# Mutating a minibinder against a Clp protease subunit

The target is the ATP-dependent Clp protease proteolytic subunit from Eubacteriales.

Target sequence: MLLAQRKIFLTDTITTQSANLILQQLLYLESEDNREPIQLIINSPGGAVDAGLMLYDQIKGMETPIKMYCTELAASMAAIILASGKPGNRFILEHSKVMIHEPLISPSDGGVCGSATSIQKTAQSIMETKNILTKLLAKDTGRSVKEIEQAIVYDNLMNAKEAVDFGICDIIVNRI

Starting binder: SFAALLERYADADPAALAYGRVLARHAERHGMERESERLFLAFVRAARRGDDERLERLERRFERLLDRWQEEDEQ

Predicted structure:
């Protein structure tokens, strides 16, 4: 089983449920061996920001080595998780893509509706989320906050070389 | 310059170079290029020797610098 090989798969949309499963796997593998690297294999369009931030916090706080691998796509919150790895431990397969953008409220989440006050509070909340994510990317890429803000205004799709140059990951590889 | 230093050590351990690139991008904004260059070279030397215990200490120092720089950017 791939978990016995210390491989964890962050695949598909990030939800509270999927993120909690990954957290449980991270904690389990650390309890088994806190010296042997964990491989976190990422192929995800992103998803729930708060769920992704929980994984971000855990990854930053763990002493067990984690090797991050982008295998097809790391988009949105998944790109932030990829960048959270230690320098030199953030890998990407040659034909993979990374996408970063501002947080958004999708039509599938019901959009934005309600009173003027409710709409204003929603806008303030998403701007606070944007500021948090911008600071995390700036820290982890070495880019200034202004550079990140400009880079995420629209969907910013990067190939592997562009993602390394931007600082989201470090090394292009042919396999995990 | 730090950029010239990174080119001079382009054949160093890939992880040490990755630390160096992050350090170089931050150091310009925070006026700490000399300290950051010394930290980069320490990574290069520790990686060359396979000194895992020293690498762990250098990683902790790196993280403290990142946290400090983040706080400075927020002010």
């Amino acid at each position: 089983m791939l978990l016995a090989q210390r491989k964890i798969f962050l695949t598909d949309t990030i939800t509270t449920q999927s993120a909690n499963l990954i957290l449980q796997q991270l904690l389990y593998l650390e309890s088994e061996d806190n010296r042997e690297p964990i491989q976190l294999i990422i192929n995800s369009p992103g998803g729930a920001v708060d769920a992704g931030l929980m994984l971000y916090d855990q990854i930053k706080g763990m002493e067990t080595p984690i090797k991050m691998y982008c295998t097809e796509l790391a988009a949105s919150m998944a790109a932030i998780i990829l960048a959270s790895g230690k320098p030199g431990n953030r890998f990407i397969l040659e034909h993979s893509k990374v996408m970063i953008h501002e947080p958004l409220i999708s039509p599938s989440d019901g959009g934005v509706c309600g009173s003027a006050t409710s709409i204003q509070k929603t806008a303030q909340s998403i701007m606070e989320t944007k500021n948090i994510l911008t600071k995390l990317l700036a820290k982890d890429t070495g880019r200034s906050v202004k550079e990140i803000e400009q880079a995420i205004v629209y969907d910013n799709l990067m190939n592997a070389k562009e993602a390394v140059d931007f600082g989201i990951c470090d090394i292009i590889v042919n396999r995990i | 310059s730090f950029a010239a230093l990174l080119e001079r050590y382009a054949d160093a351990d890939p992880a040490a170079l990755a630390y160096g690139r992050v350090l170089a991008r931050h150091a310009e904004r925070h006026g700490m290029e000399r300290e950051s260059e010394r930290l980069f070279l320490a990574f290069v030397r520790a990686a060359r020797r396979g000194d895992d215990e020293r690498l762990e200490r250098l990683e902790r120092r790196f993280e403290r610098l990142l946290d400090r720089w983040q706080e400075e950017d927020e002010q």

Every structure and binding outcome here is a computed prediction, not a measurement.

## 1. R29Q+F62K

Following R29Q+F62K, the complex shows greatly impaired predicted binding. Originally, Arg29 on binder helix 2 hydrogen-bonds to the target's Gly142 backbone and touches its Ser144, while Phe62 on helix 4 rests against target Pro87. The candidate has no reliable placement. Shortening the arginine or putting charge against the nonpolar proline could each be responsible.

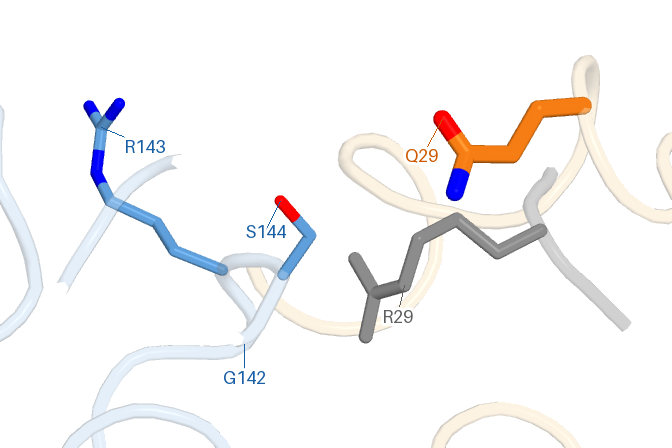
R29Q, with the old side chain gray, the new one orange, and target Gly142, Arg143 and Ser144 blue. Here and below, any dashes link polar atoms that lie close in one sampled model; the discussion ignores those that don't recur across predictions.

## 2. L66V+E74A

The L66V+E74A variant's modelled grip is about as tight as before. On binder helix 4, valine preserves Leu66's packing against target Lys139, while alanine gives up Glu74's contact with target Lys135. That contact appears dispensable, but the starting design remains the running best.

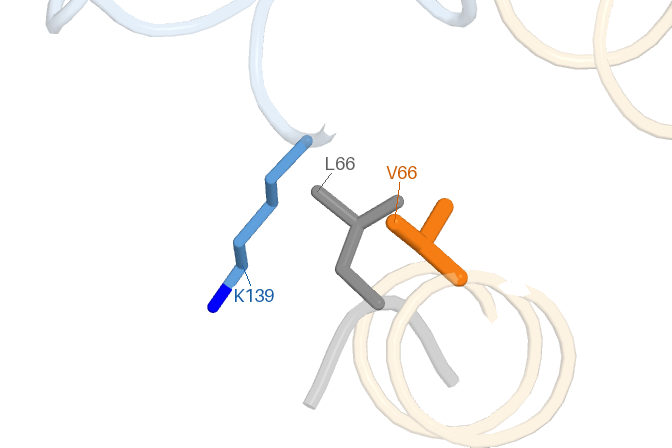
L66V beside target Lys139.

## 3. R25L+R29H

Swapping in R25L+R29H is predicted to leave a far weaker binder. Arg25 on binder helix 2 normally hydrogen-bonds to the backbone of target Thr141 and Asp165. Leucine's side chain cannot do this, and histidine lacks Arg29's reach, which may explain why no convincing binding arrangement emerges.

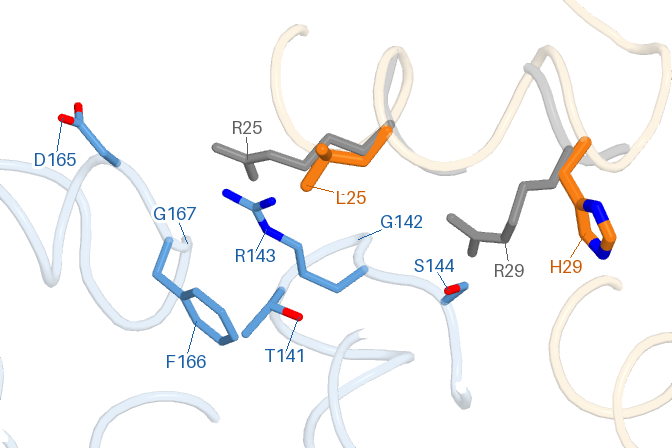
R25L+R29H laid onto the earlier pose, near target Thr141, Gly142, Ser144 and Asp165.

## 4. R29W+F62R

Per the model, binding after R29W+F62R moves sharply downward relative to the running best. A bulky ring replaces the flexible arginine at target Gly142, and a charge again replaces the phenyl ring at target Pro87. The binder's placement becomes uncertain, and the two effects cannot be separated.

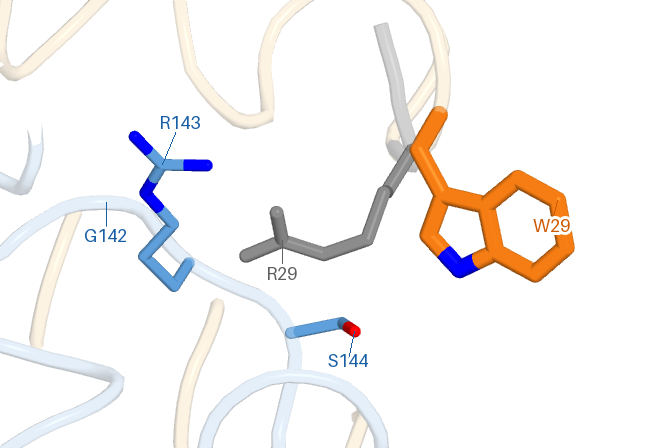
R29W laid onto the earlier pose, near target Gly142, Arg143 and Ser144.

## 5. A18V+E74A

Predicted affinity for A18V+E74A goes down steeply. Ala18 on binder helix 2 originally nestles against target Pro87 and Asp170, but the candidate docks unreliably. Since candidate 2 tolerates E74A, crowding by the branched valine is a plausible cause, although A18V is not tested alone.

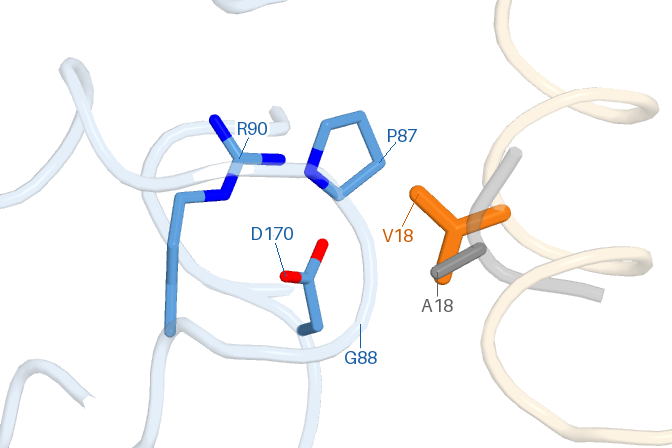
A18V near target Pro87, Gly88, Arg90 and Asp170.

## 6. V22I+H26Y

What V22I+H26Y does is boost predicted binding. On binder helix 2, Val22 only grazes the target, whereas the longer isoleucine settles against target Pro87, perhaps filling a gap. Tyr26 keeps His26's packing on target Gly142 but shifts the backbone hydrogen bond from target Lys139 to Ala138. Binder Pro14 also meets target Ile171. Either mutation may contribute, and both enter the running best.

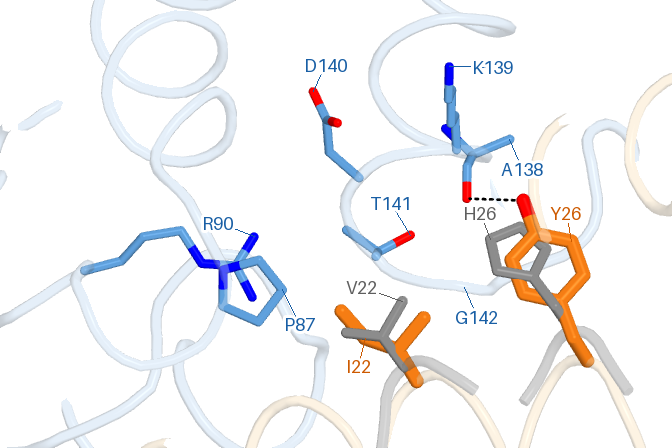
V22I+H26Y near target Pro87, Ala138, Lys139 and Gly142.

## 7. Y26F+E74A

Following Y26F+E74A, computed binding is essentially unchanged. Phenylalanine loses the hydrogen bond to target Ala138 but still covers target Gly142, suggesting that the ring matters more than the hydroxyl. Alanine removes only a faint contact with target Lys135. Neither mutation is kept.

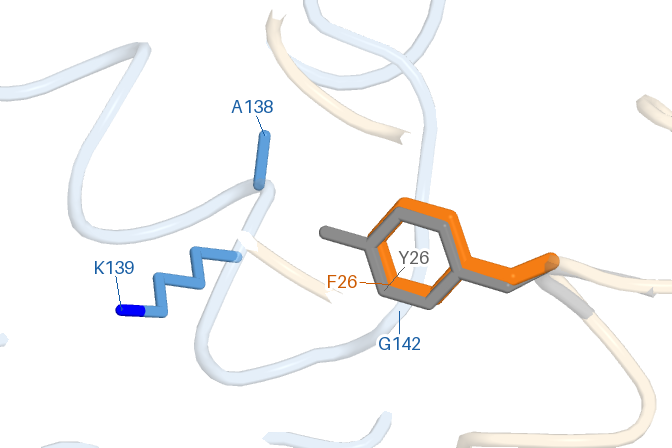
Y26F beside target Ala138, Lys139 and Gly142.

## 8. R29L+D67E

The R29L+D67E variant's predicted grip is looser than before. Binder Leu29 still touches target Ser144 but cannot hydrogen-bond to target Gly142. On helix 4, Glu67 loses Asp67's salt bridge to target Lys139 despite carrying the same charge, so side-chain length may matter there.

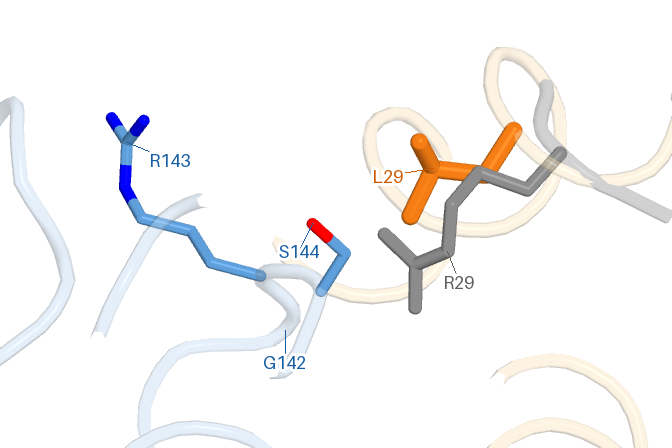
R29L beside target Gly142, Arg143 and Ser144.

## 9. R25V+F62Y

Swapping in R25V+F62Y is expected to leave a much weaker binder. Valine cannot reproduce Arg25's hydrogen bonds to the target backbone, and tyrosine adds a hydroxyl to the ring facing target Pro87. Without a dependable structure, the cause stays open.

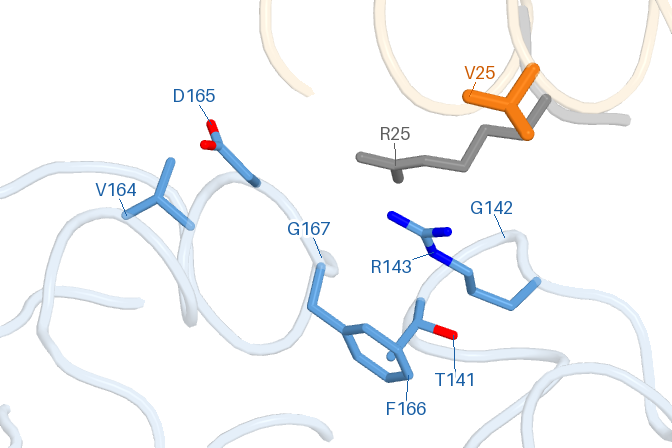
R25V near target Thr141, Gly142, Arg143 and Asp165.

## 10. I22E+R25K

Modelled binding after I22E+R25K falls far below the running best, and no trustworthy pose remains. Glutamate brings charge to the nonpolar contact with target Pro87. Lysine retains binder Arg25's charge but lacks the branched guanidinium group that can span separate backbone carbonyls. Either change could be costly.

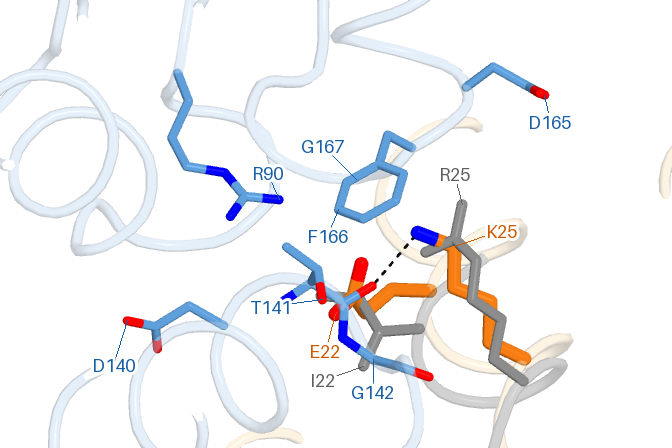
I22E+R25K near target Arg90, Asp140, Thr141 and Asp165.

## 11. H30Q+D73E

Predicted affinity for H30Q+D73E goes up. Position 30 on binder helix 2 makes no lasting target contact before or after, and Glu73 on helix 4 merely brushes target Ser144, so their own contacts explain little. Elsewhere, binder Arg29 gains a salt bridge to target Glu147, while binder Pro14 and Gln70 stop packing against target Ile171 and Lys139, respectively. The benefit may be indirect. Both mutations are carried forward.

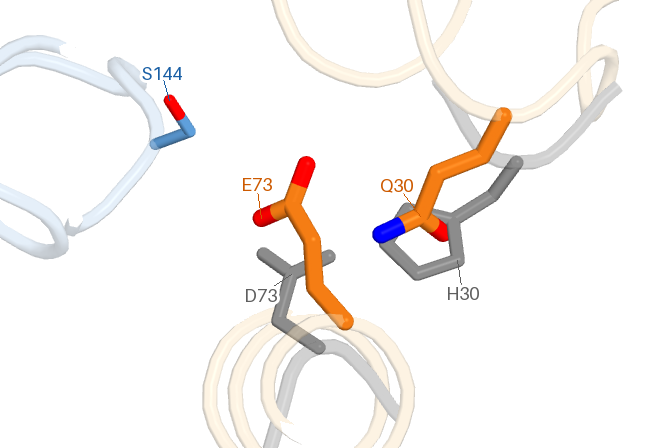
H30Q+D73E with target Ser144.

## 12. Q70V+E72R

In the model, Q70V+E72R reduces binding. On binder helix 4, valine trades Gln70's hydrogen bond to the target's Lys135 backbone for packing against its Lys135 and Lys139. Binder Tyr26 regains its bond to target Ala138, without a net benefit. Position 72 stays clear of the target, though its charge reversal could still matter.

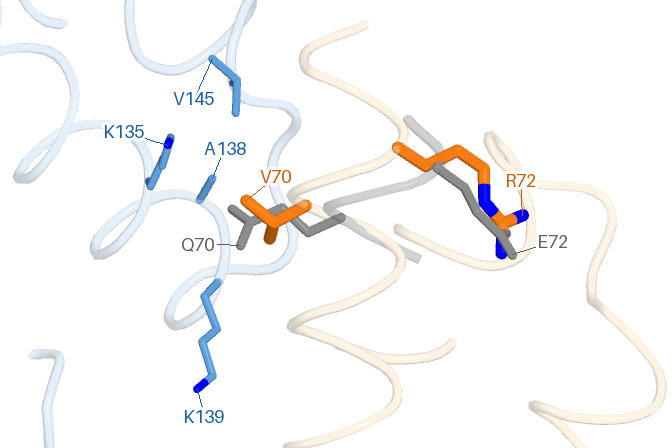
Q70V+E72R with target Lys135, Ala138, Lys139 and Val145.

## 13. R29Q+L66N

Following R29Q+L66N, the complex shows severely impaired predicted binding. Binder Gln29 loses arginine's whole network, including the hydrogen bond to target Gly142 and the salt bridge to target Glu147. Binder Asn66 stays against target Lys139 and bonds to its backbone, and binder Pro14 returns to target Ile171, but these gains apparently cannot compensate.

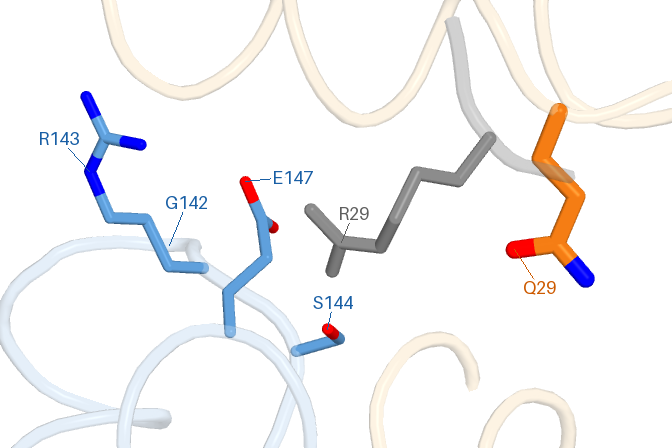
R29Q near target Gly142, Arg143, Ser144 and Glu147.

## 14. I22Q+Y26F

The I22Q+Y26F variant's computed grip is much looser. Binder Gln22 leaves target Pro87 and hydrogen-bonds to the backbone of target Lys139 and Asp140. Binder Phe26 now scarcely reaches target Gly142, so a mutation tolerated in candidate 7 may depend on its neighbour one helical turn away.

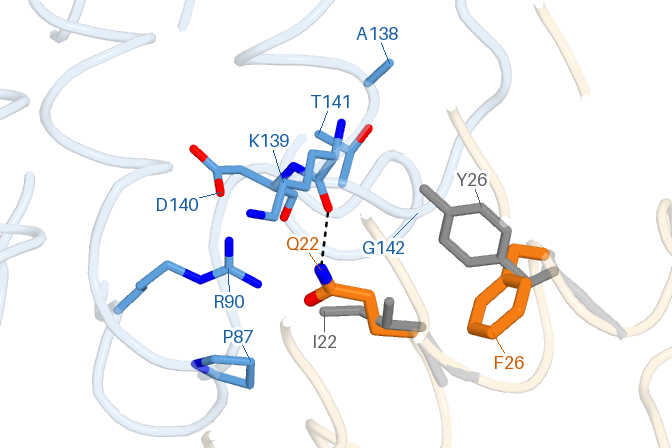
I22Q+Y26F near target Pro87, Lys139, Asp140 and Gly142.

## 15. I22Q+F62Y

Swapping in I22Q+F62Y is predicted to leave a weaker binder. Here binder Gln22 keeps contact with target Pro87 and bonds to the target's Asp140 backbone, while binder Tyr62 meets that proline more fully than Phe62 does. The contacts alone do not explain the decline. Stripping water from these polar groups may cost more than they return.

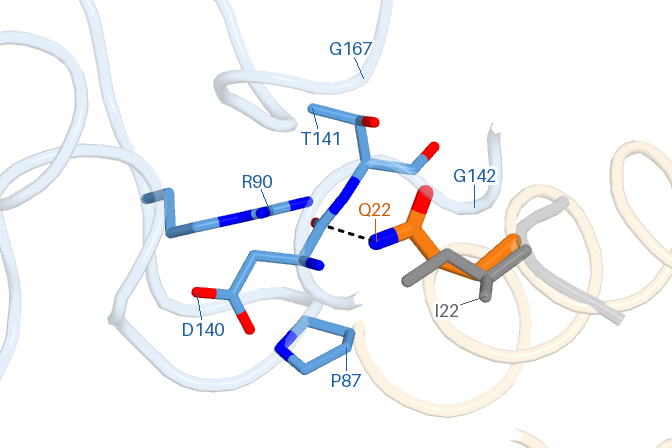
I22Q near target Pro87, Asp140 and Thr141.

## 16. I22Q+Q70V

Per the model, binding after I22Q+Q70V moves downward. Binder Gln22 exchanges packing on target Pro87 for hydrogen bonds to target Arg90 and the backbone of Lys139 and Asp140. Binder Val70 again forfeits the bond to target Lys135. Every Gln22 candidate loses ground despite new hydrogen bonds, suggesting a nonpolar preference, though each carries another mutation.

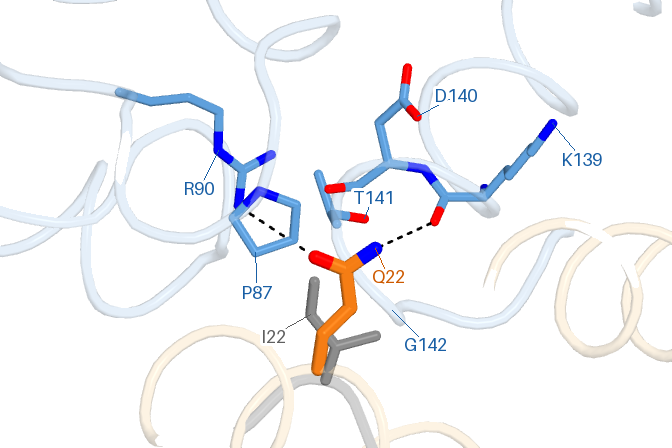
I22Q near target Pro87, Arg90, Lys139 and Asp140.

## 17. D67Y+Q70W

Predicted affinity for D67Y+Q70W drops sharply. Binder Trp70 spreads over target Lys135, Ala138, Lys139 and Val145 but loses glutamine's backbone hydrogen bond. Target Lys139 also loses its salt bridges with binder Asp67 and Glu63 and its packing with binder Leu66. Aromatic bulk seems a poor substitute for that arrangement.

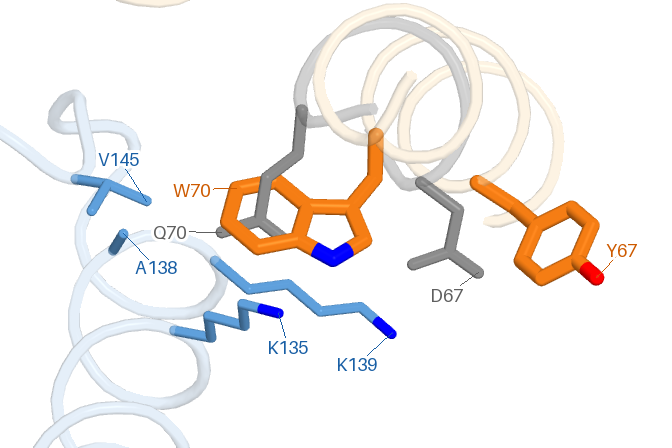
D67Y+Q70W near target Lys135, Ala138, Lys139 and Val145.

## What the target wants from a binder

The best design overall is candidate 11, carrying V22I+H26Y+H30Q+D73E. Its interface is modelled with confidence, and its predicted binding is far better than the starting design's.

Final binder: SFAALLERYADADPAALAYGRILARYAERQGMERESERLFLAFVRAARRGDDERLERLERRFERLLDRWQEEEEQ

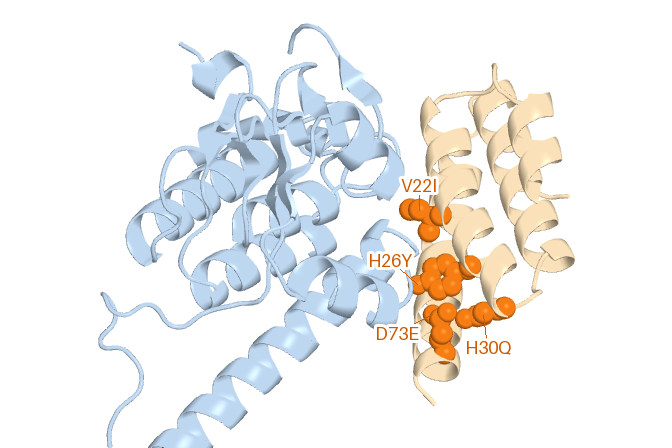
The final complex, with the target pale blue, the binder pale orange and the mutated side chains as orange spheres.

On binder helix 2, the predictions favor arginines at 25 and 29, which hydrogen-bond to the target backbone at Thr141, Gly142 and Asp165, with Arg29 also pairing with target Glu147. Every candidate replacing either fares worse, although mutations always come in pairs. Around target Pro87, they favor a small Ala18, a nonpolar Ile22 and an aromatic Phe62 on the binder, and against target Gly142, a ring at binder position 26.

On binder helix 4, they favor acidic Glu63 and Asp67 beside target Lys139, leucine or valine at 66, and a hydrogen-bonding Gln70. Binder Glu74 appears replaceable, while Gln30 and Glu73 help as a pair with little direct contact.

The predictions argue against shortening the arginines, enlarging position 18, placing polar or charged groups at 22 or 62, and putting bulky aromatics at 67 and 70 together.